# Substitutions in a nanobody against yippee-like protein At3g55890

A lysine in a loop of the *Arabidopsis thaliana* yippee-like protein At3g55890 offers a binder both a positive charge and a backbone to hydrogen-bond with. Nearby, a strand and the loop following it present hydrophobic side chains.

Target sequence: MGRVFMVDLEGNIYICKLCKTHLSTDQDIMSKSFQCKNGRAYLFNNVVNVSVGEKEDRMMITGLHNVVDIFCVGCGSNVGWKYEFAHEKSQKYKEGKSVLELYKISGPHDSNDLVSDGDDA

Starting nanobody (VHH): QLQLVESGGGLVQAGGSLRLSCTASGSIYLMGWFRQGPGKEREFVAVIKWSDGSTYYVDSVKGRFTISRDNAKNTLYLQMNSLKSEDTAVYYCAADARDKSSRDNYWGKGTRVTVSS

All structures and binding effects here are computed rather than measured, and may be mistaken. Numbering is sequential along each chain, not by an antibody scheme.

The lysine is target Lys37, which meets the binder's first and third antigen-binding loops, CDR1 and CDR3. The hydrophobic patch includes target Met59, Met60, Ile61 and Leu64. Each candidate is made from, and compared with, the parent, meaning the best binder design so far.

## Tyr29→Met

Can methionine replace this aromatic residue in CDR1?

Prediction: The candidate is expected to be a far weaker binder. The parent's Tyr29 rests against target Cys36 and Lys37 and hydrogen-bonds to the lysine's backbone. Methionine has neither ring nor hydroxyl, which may matter, but the modelled complex is too uncertain to interpret.

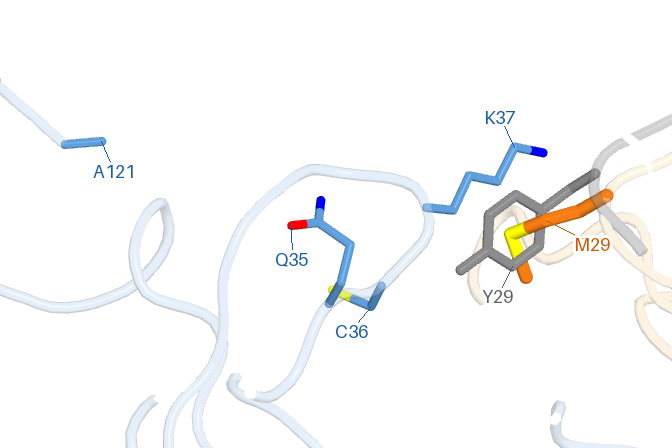
Tyr29→Met beside target Cys36 and Lys37, with the old side chain gray, the new one orange and target residues blue. Throughout, dashed lines are the polar contacts of just the one model drawn; the text goes by what most predictions agree on, which may be fewer bonds.

## Tyr56→Lys

What does a positive charge do at the edge of CDR2?

Prediction: Predicted binding is about the same, so the parent stays. Tyr56 lies against target Thr62, Gly63 and Glu88, whereas lysine touches target Ile61. Binder Tyr29 loses its hydrogen bond while CDR3 gains backbone bonds, changes that may cancel.

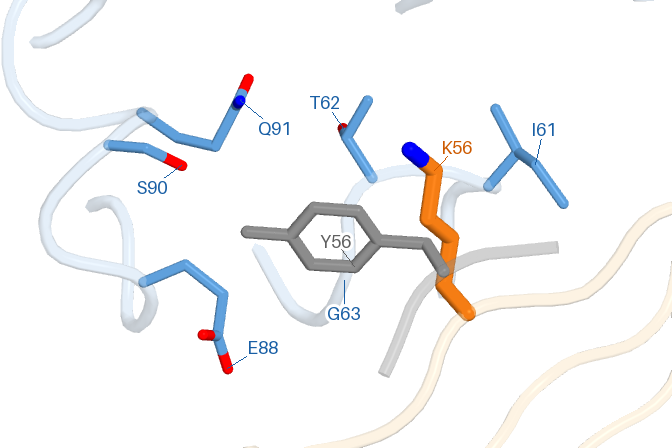
Tyr56→Lys with target Ile61, Thr62, Gly63 and Glu88.

## Asp96→Glu

Does the length of this CDR3 acid matter?

Prediction: The substitution is predicted to be advantageous and is carried forward. Either acid forms a salt bridge with target Lys37, but glutamate's extra methylene may let the loop settle more comfortably. Consistent with that, binder Lys100 gains a backbone hydrogen bond to target Asn38, and binder Asp104 no longer sits near the like charge of target Glu56.

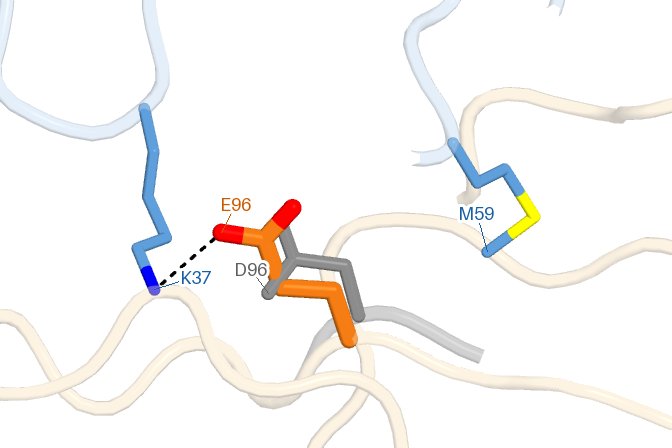
Asp96→Glu with target Lys37 and Met59.

## Lys49→Arg/Asn105→Gln

What follows from conservative substitutions in CDR2 and CDR3 together?

Prediction: This candidate is a better predicted binder and becomes the parent. Arg49 keeps the lysine's contact with target Ile61 and its salt bridge to target Asp120. Gln105 preserves the hydrogen bond to the backbone of target Met59 and adds packing against target Arg58 and Met59. That packing is a plausible cause, although neither substitution is tested alone.

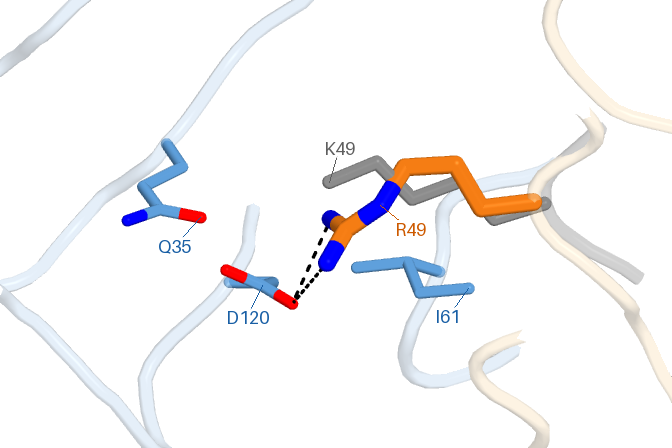
Lys49→Arg with target Gln35, Ile61 and Asp120.

## Glu96→Arg

What happens when this CDR3 charge is reversed?

Prediction: Predicted binding is far weaker, and no reliable arrangement of the complex emerges. Glu96 pairs with target Lys37, so arginine presumably replaces attraction with repulsion while adding bulk.

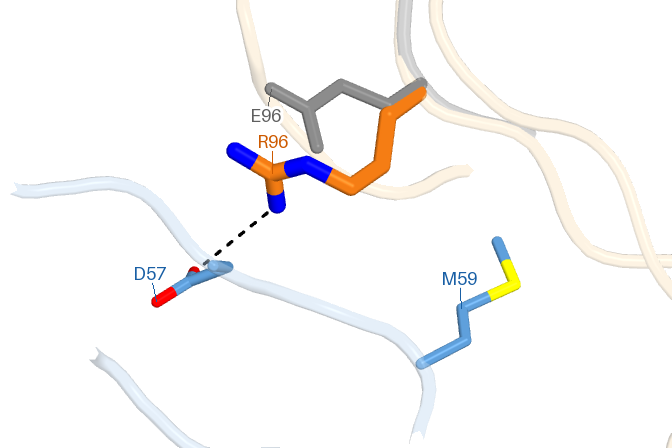
Glu96→Arg near target Asp57 and Met59, with the old binder laid onto the new pose.

## Arg103→Lys

Are these basic residues interchangeable in CDR3?

Prediction: Lysine is predicted to be tolerated, without a gain, so arginine stays. Arg103 forms salt bridges with target Asp69 and Glu101, hydrogen-bonds to target Asn78, and lies against target Arg58 and Trp81. Lysine keeps the bridge to Asp69 and finds another with target Glu56, which may offset the lost contacts.

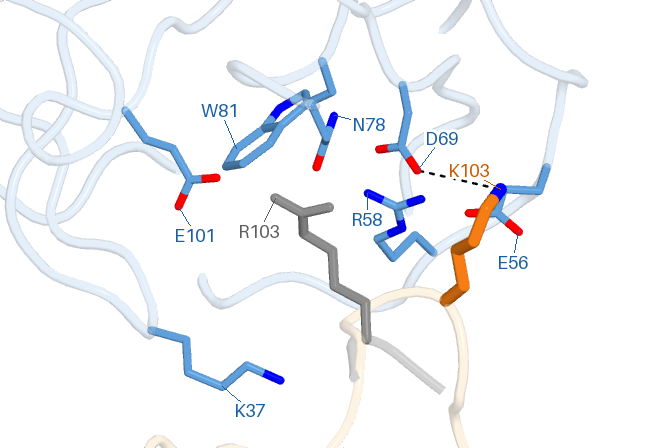
Arg103→Lys among target Glu56, Arg58, Asp69, Asn78, Trp81 and Glu101.

## Tyr56→His

How does a smaller ring fare beside CDR2?

Prediction: The candidate is expected to be a stronger binder, and His56 joins the parent. Histidine keeps tyrosine's packing against target Thr62 and Glu88 but gives up a hydrogen bond to target Ser90. A compact polar ring may fit better, though the contacts alone do not explain the gain.

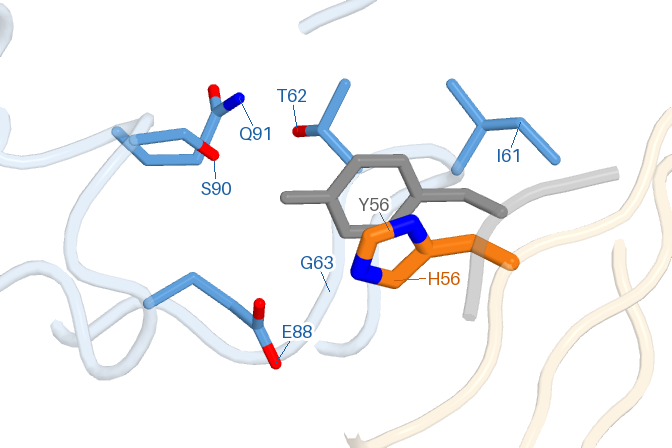
Tyr56→His with target Thr62, Glu88 and Ser90.

## His56→Glu

What about an acid at the same position?

Prediction: Glutamate is predicted to be damaging. It loses histidine's contacts with target Thr62 and Glu88 and only grazes target Ile61. Repulsion from the target's Glu88 is a reasonable explanation.

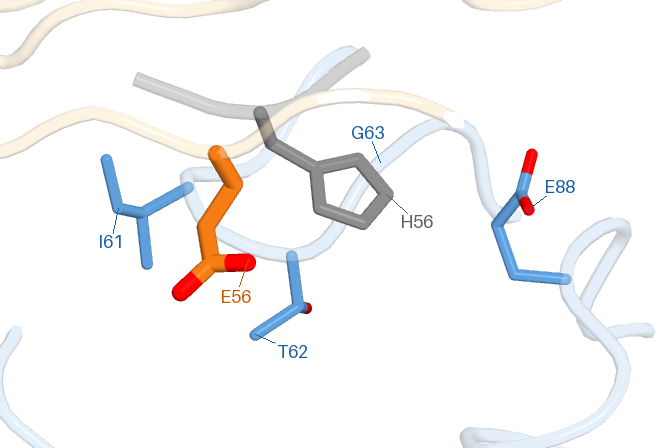
His56→Glu with target Ile61, Thr62 and Glu88.

## Arg98→Glu/Ser102→Glu

How does a more acidic CDR3 compare?

Prediction: Predicted binding is slightly weaker. Neither new acid forms a salt bridge with target Lys37: binder position 98 remains peripheral, and position 102 keeps its backbone hydrogen bond to that lysine. The small cost may reflect contacts lost elsewhere, including the bond from binder Lys100 to target Asn38.

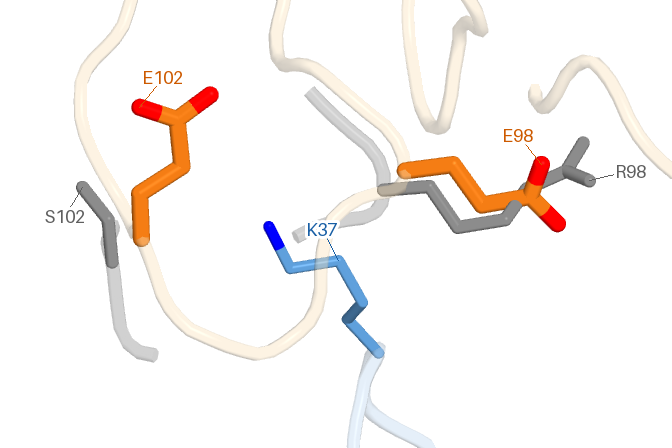
Arg98→Glu/Ser102→Glu around target Lys37.

## Tyr29→Trp

What does a larger aromatic side chain do in CDR1?

Prediction: Tryptophan is predicted to be tolerated, but does not displace the parent. It loses tyrosine's hydrogen bond to the backbone of target Lys37 while covering both that lysine and target Cys36. Set beside the methionine result, this suggests that an aromatic face matters more than the hydroxyl.

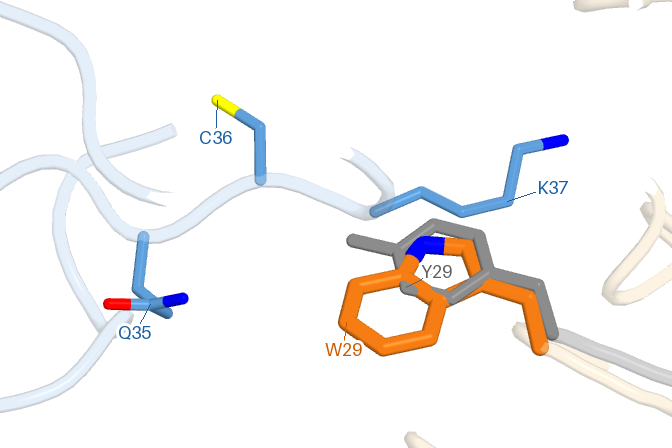
Tyr29→Trp with target Gln35, Cys36 and Lys37.

## Tyr29→Ser/His56→Tyr

What if position 29 shrinks while position 56 returns to tyrosine?

Prediction: The result is a far poorer predicted binder. Ser29 still touches target Lys37 but lacks the hydrogen bond to its backbone, and binder Glu96 loses its salt bridge to that lysine. Tyr56 regains its bond to target Ser90, yet is already predicted to be less favorable than histidine. Removing the ring at position 29 probably adds to that cost.

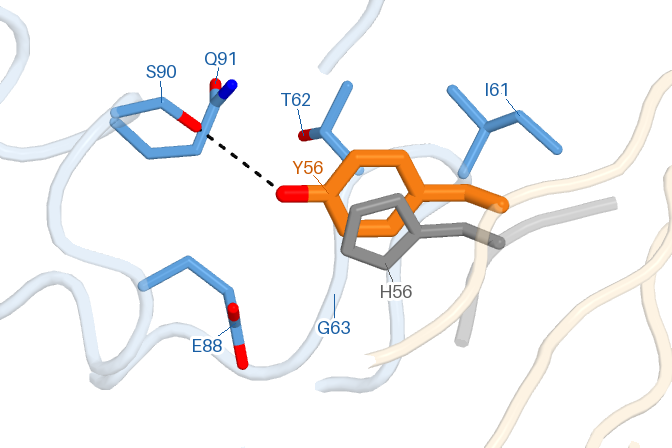
His56→Tyr with target Thr62, Gly63, Glu88 and Ser90.

## Leu30→Met/His56→Gln

How do flexible side chains serve in CDR1 and beside CDR2?

Prediction: Together they are predicted to be severely damaging. Met30 touches target Met59, Met60 and Ile61 just as leucine does, while Gln56 leaves target Thr62 and Glu88. Binder Val47 loses contact with target Met59, binder Arg49 leaves target Ile61, and binder Tyr29 loses its hydrogen bond, suggesting a broadly disturbed fit. This candidate alone cannot separate the causes.

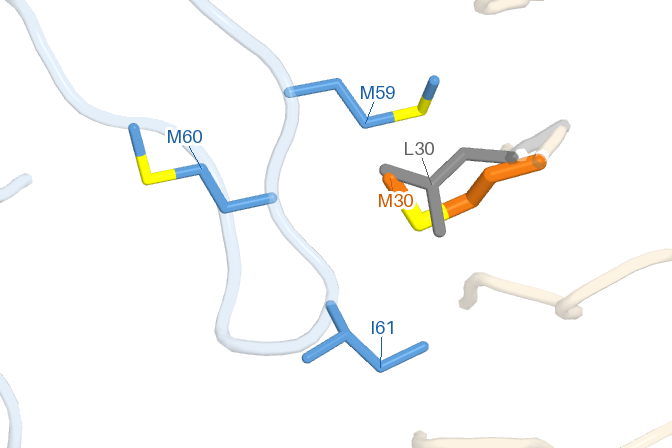
Leu30→Met with target Met59, Met60 and Ile61.

## His56→Gln

What does glutamine do by itself?

Prediction: Predicted binding is essentially unchanged, and histidine stays. Gln56 retains contact with target Thr62, though not with target Glu88. The preceding loss therefore points to Met30, alone or in combination with Gln56. Leucine's branched shape may suit the hydrophobic patch better.

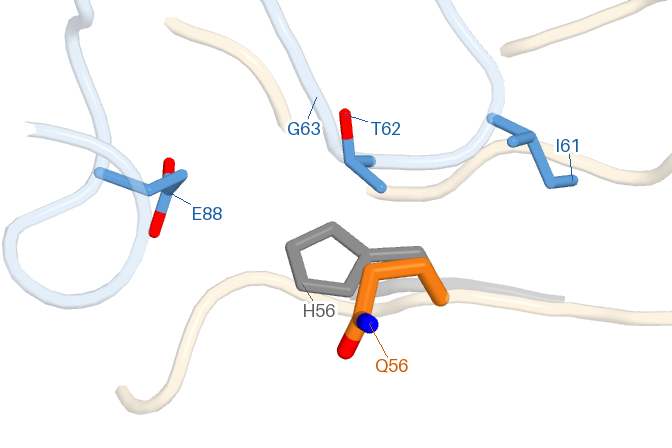
His56→Gln with target Ile61, Thr62 and Glu88.

## Arg98→Trp

Does a bulky ring at this CDR3 position make a difference?

Prediction: The candidate is expected to be a comparable binder and is not kept. Arginine only brushes target Lys37, whereas tryptophan rests against it. Extra contact at this edge of the interface seems to be worth little.

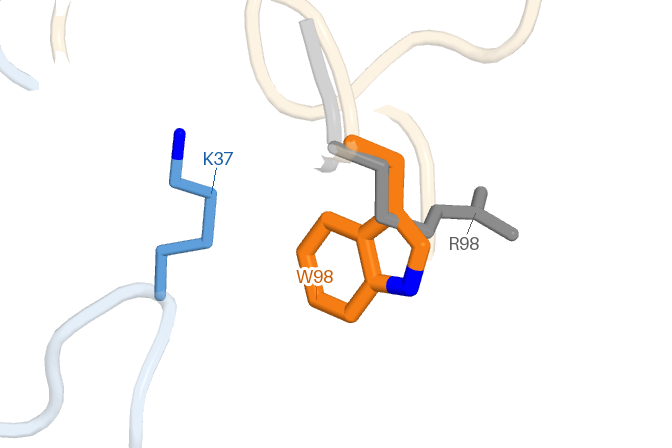
Arg98→Trp beside target Lys37.

## Gly32→Tyr/Val47→Gly

What happens when one framework position gains bulk and another loses it?

Prediction: Predicted binding is much weaker. Unlike glycine, Tyr32 lies against target Met59 and Met60 and hydrogen-bonds to the former's backbone. However, Gly47 gives up valine's packing against target Met59 and Ile61, and binder Leu30 loses contact with both target methionines. Crowding by the ring, the missing valine, or both could be responsible.

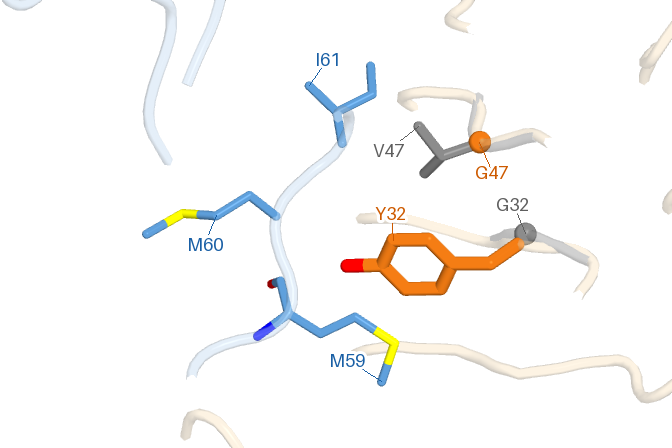
Gly32→Tyr/Val47→Gly near target Met59, Met60 and Ile61, with the old binder laid onto the new pose.

## Ile48→Asp

Can an acid replace a hydrophobic residue at the start of CDR2?

Prediction: Aspartate is predicted to be tolerated, with no gain to carry forward. Both side chains have only marginal contact with target Ile61, which probably explains the indifference. This does not establish that the nanobody would fold equally well.

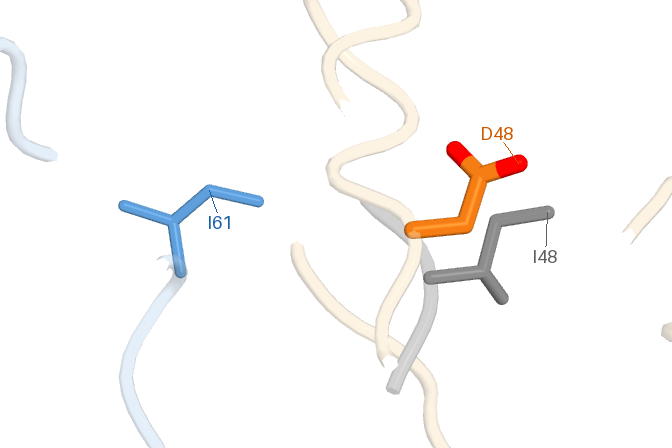
Ile48→Asp near target Ile61.

## Ser102→Asp/Arg103→Lys

How does lysine at position 103 fare with an acidic neighbor?

Prediction: This candidate is a poorer predicted binder. Asp102 keeps the backbone hydrogen bond to target Lys37. Lys103 retains only the salt bridge to target Glu101, losing arginine's contacts with target Arg58, Asp69, Asn78 and Trp81. Since lysine alone is tolerated in an earlier parent, the adjacent acid may hinder its compensating interactions.

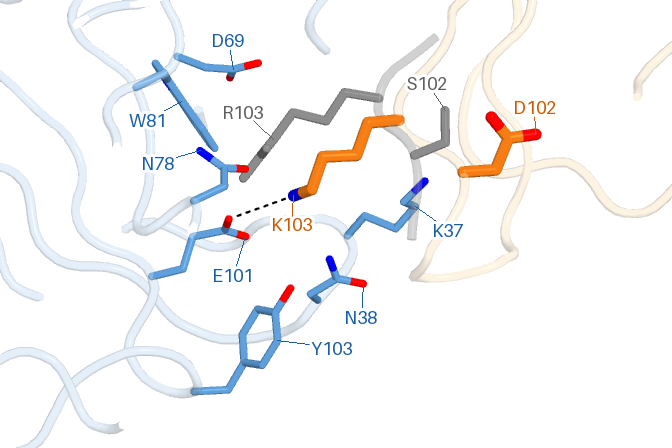
Ser102→Asp/Arg103→Lys with target Lys37, Asp69, Asn78, Trp81 and Glu101.

## Arg49→Met

What if this CDR2 side chain stays long but becomes neutral?

Prediction: The candidate is expected to be a weaker binder. Methionine preserves the contact with target Ile61 but cannot form the salt bridge with target Asp120. Both lysine and arginine can make that bridge, so positive charge appears useful here.

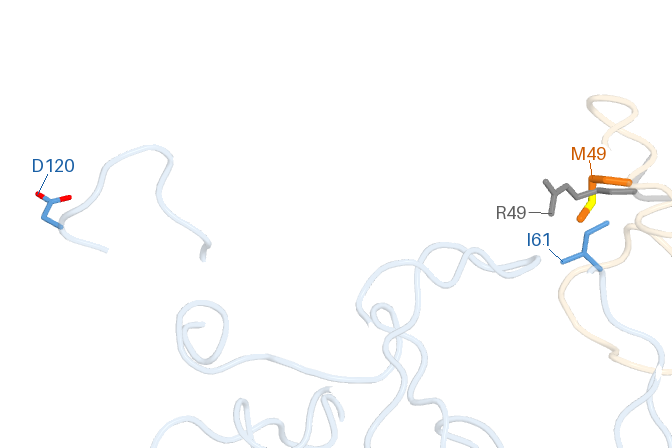
Arg49→Met with target Ile61 and Asp120.

## Met31→Val/Ala95→Arg

What comes of changing residues at the bases of CDR1 and CDR3?

Prediction: The pair is predicted to be damaging. Old and new residues alike scarcely reach target Met59, so their direct contacts do not explain the result. An indirect effect on loop shape is possible, and binder Arg49 does lose its packing against target Ile61.

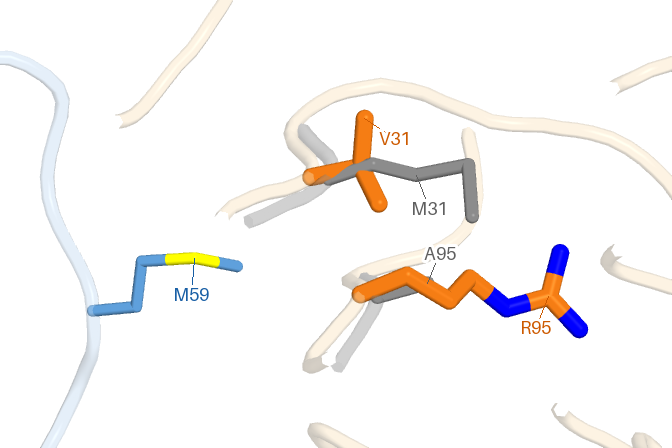
Met31→Val/Ala95→Arg near target Met59.

## The design with Lys49→Arg/Tyr56→His/Asp96→Glu/Asn105→Gln

The best design overall carries these four substitutions. It is a far better predicted binder than the starting nanobody, and its interface is modelled with confidence.

Final sequence: QLQLVESGGGLVQAGGSLRLSCTASGSIYLMGWFRQGPGKEREFVAVIRWSDGSTHYVDSVKGRFTISRDNAKNTLYLQMNSLKSEDTAVYYCAAEARDKSSRDQYWGKGTRVTVSS

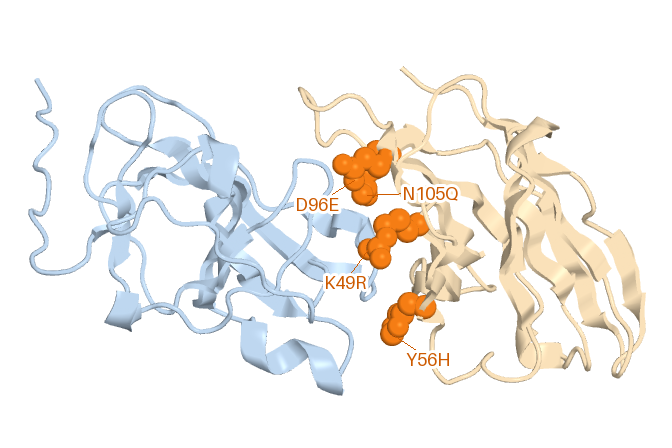
The final complex, with the target pale blue, the binder pale orange and the side chains of binder Arg49, His56, Glu96 and Gln105 as orange spheres.

## What this target wants from a binder

Around target Lys37, the predictions favor an aromatic residue at binder position 29, either tyrosine or tryptophan, and an acid at 96, preferably glutamate. CDR3 also holds this target loop through backbone hydrogen bonds.

Over target Met59 to Leu64, they favor keeping the binder's hydrophobic surface of Leu30, Phe34, Phe44, Val47 and Ala94. Gln105 extends that cover and is favored together with Arg49.

At the rim, they favor a positive side chain at binder position 49 for target Asp120, and another at 103 for the acids around target Asp69. Binder position 56, facing target Thr62 and Glu88, suits histidine, with glutamine about equal.

The predictions argue against methionine at binder position 29 or 49, arginine at 96 and glutamate at 56. From paired substitutions, they also discourage repacking binder positions 30, 32 and 47, altering 31 and 95 together, or adding acids around 102. Retaining or adding a contact is no guarantee of stronger predicted binding when the neighboring contacts give way.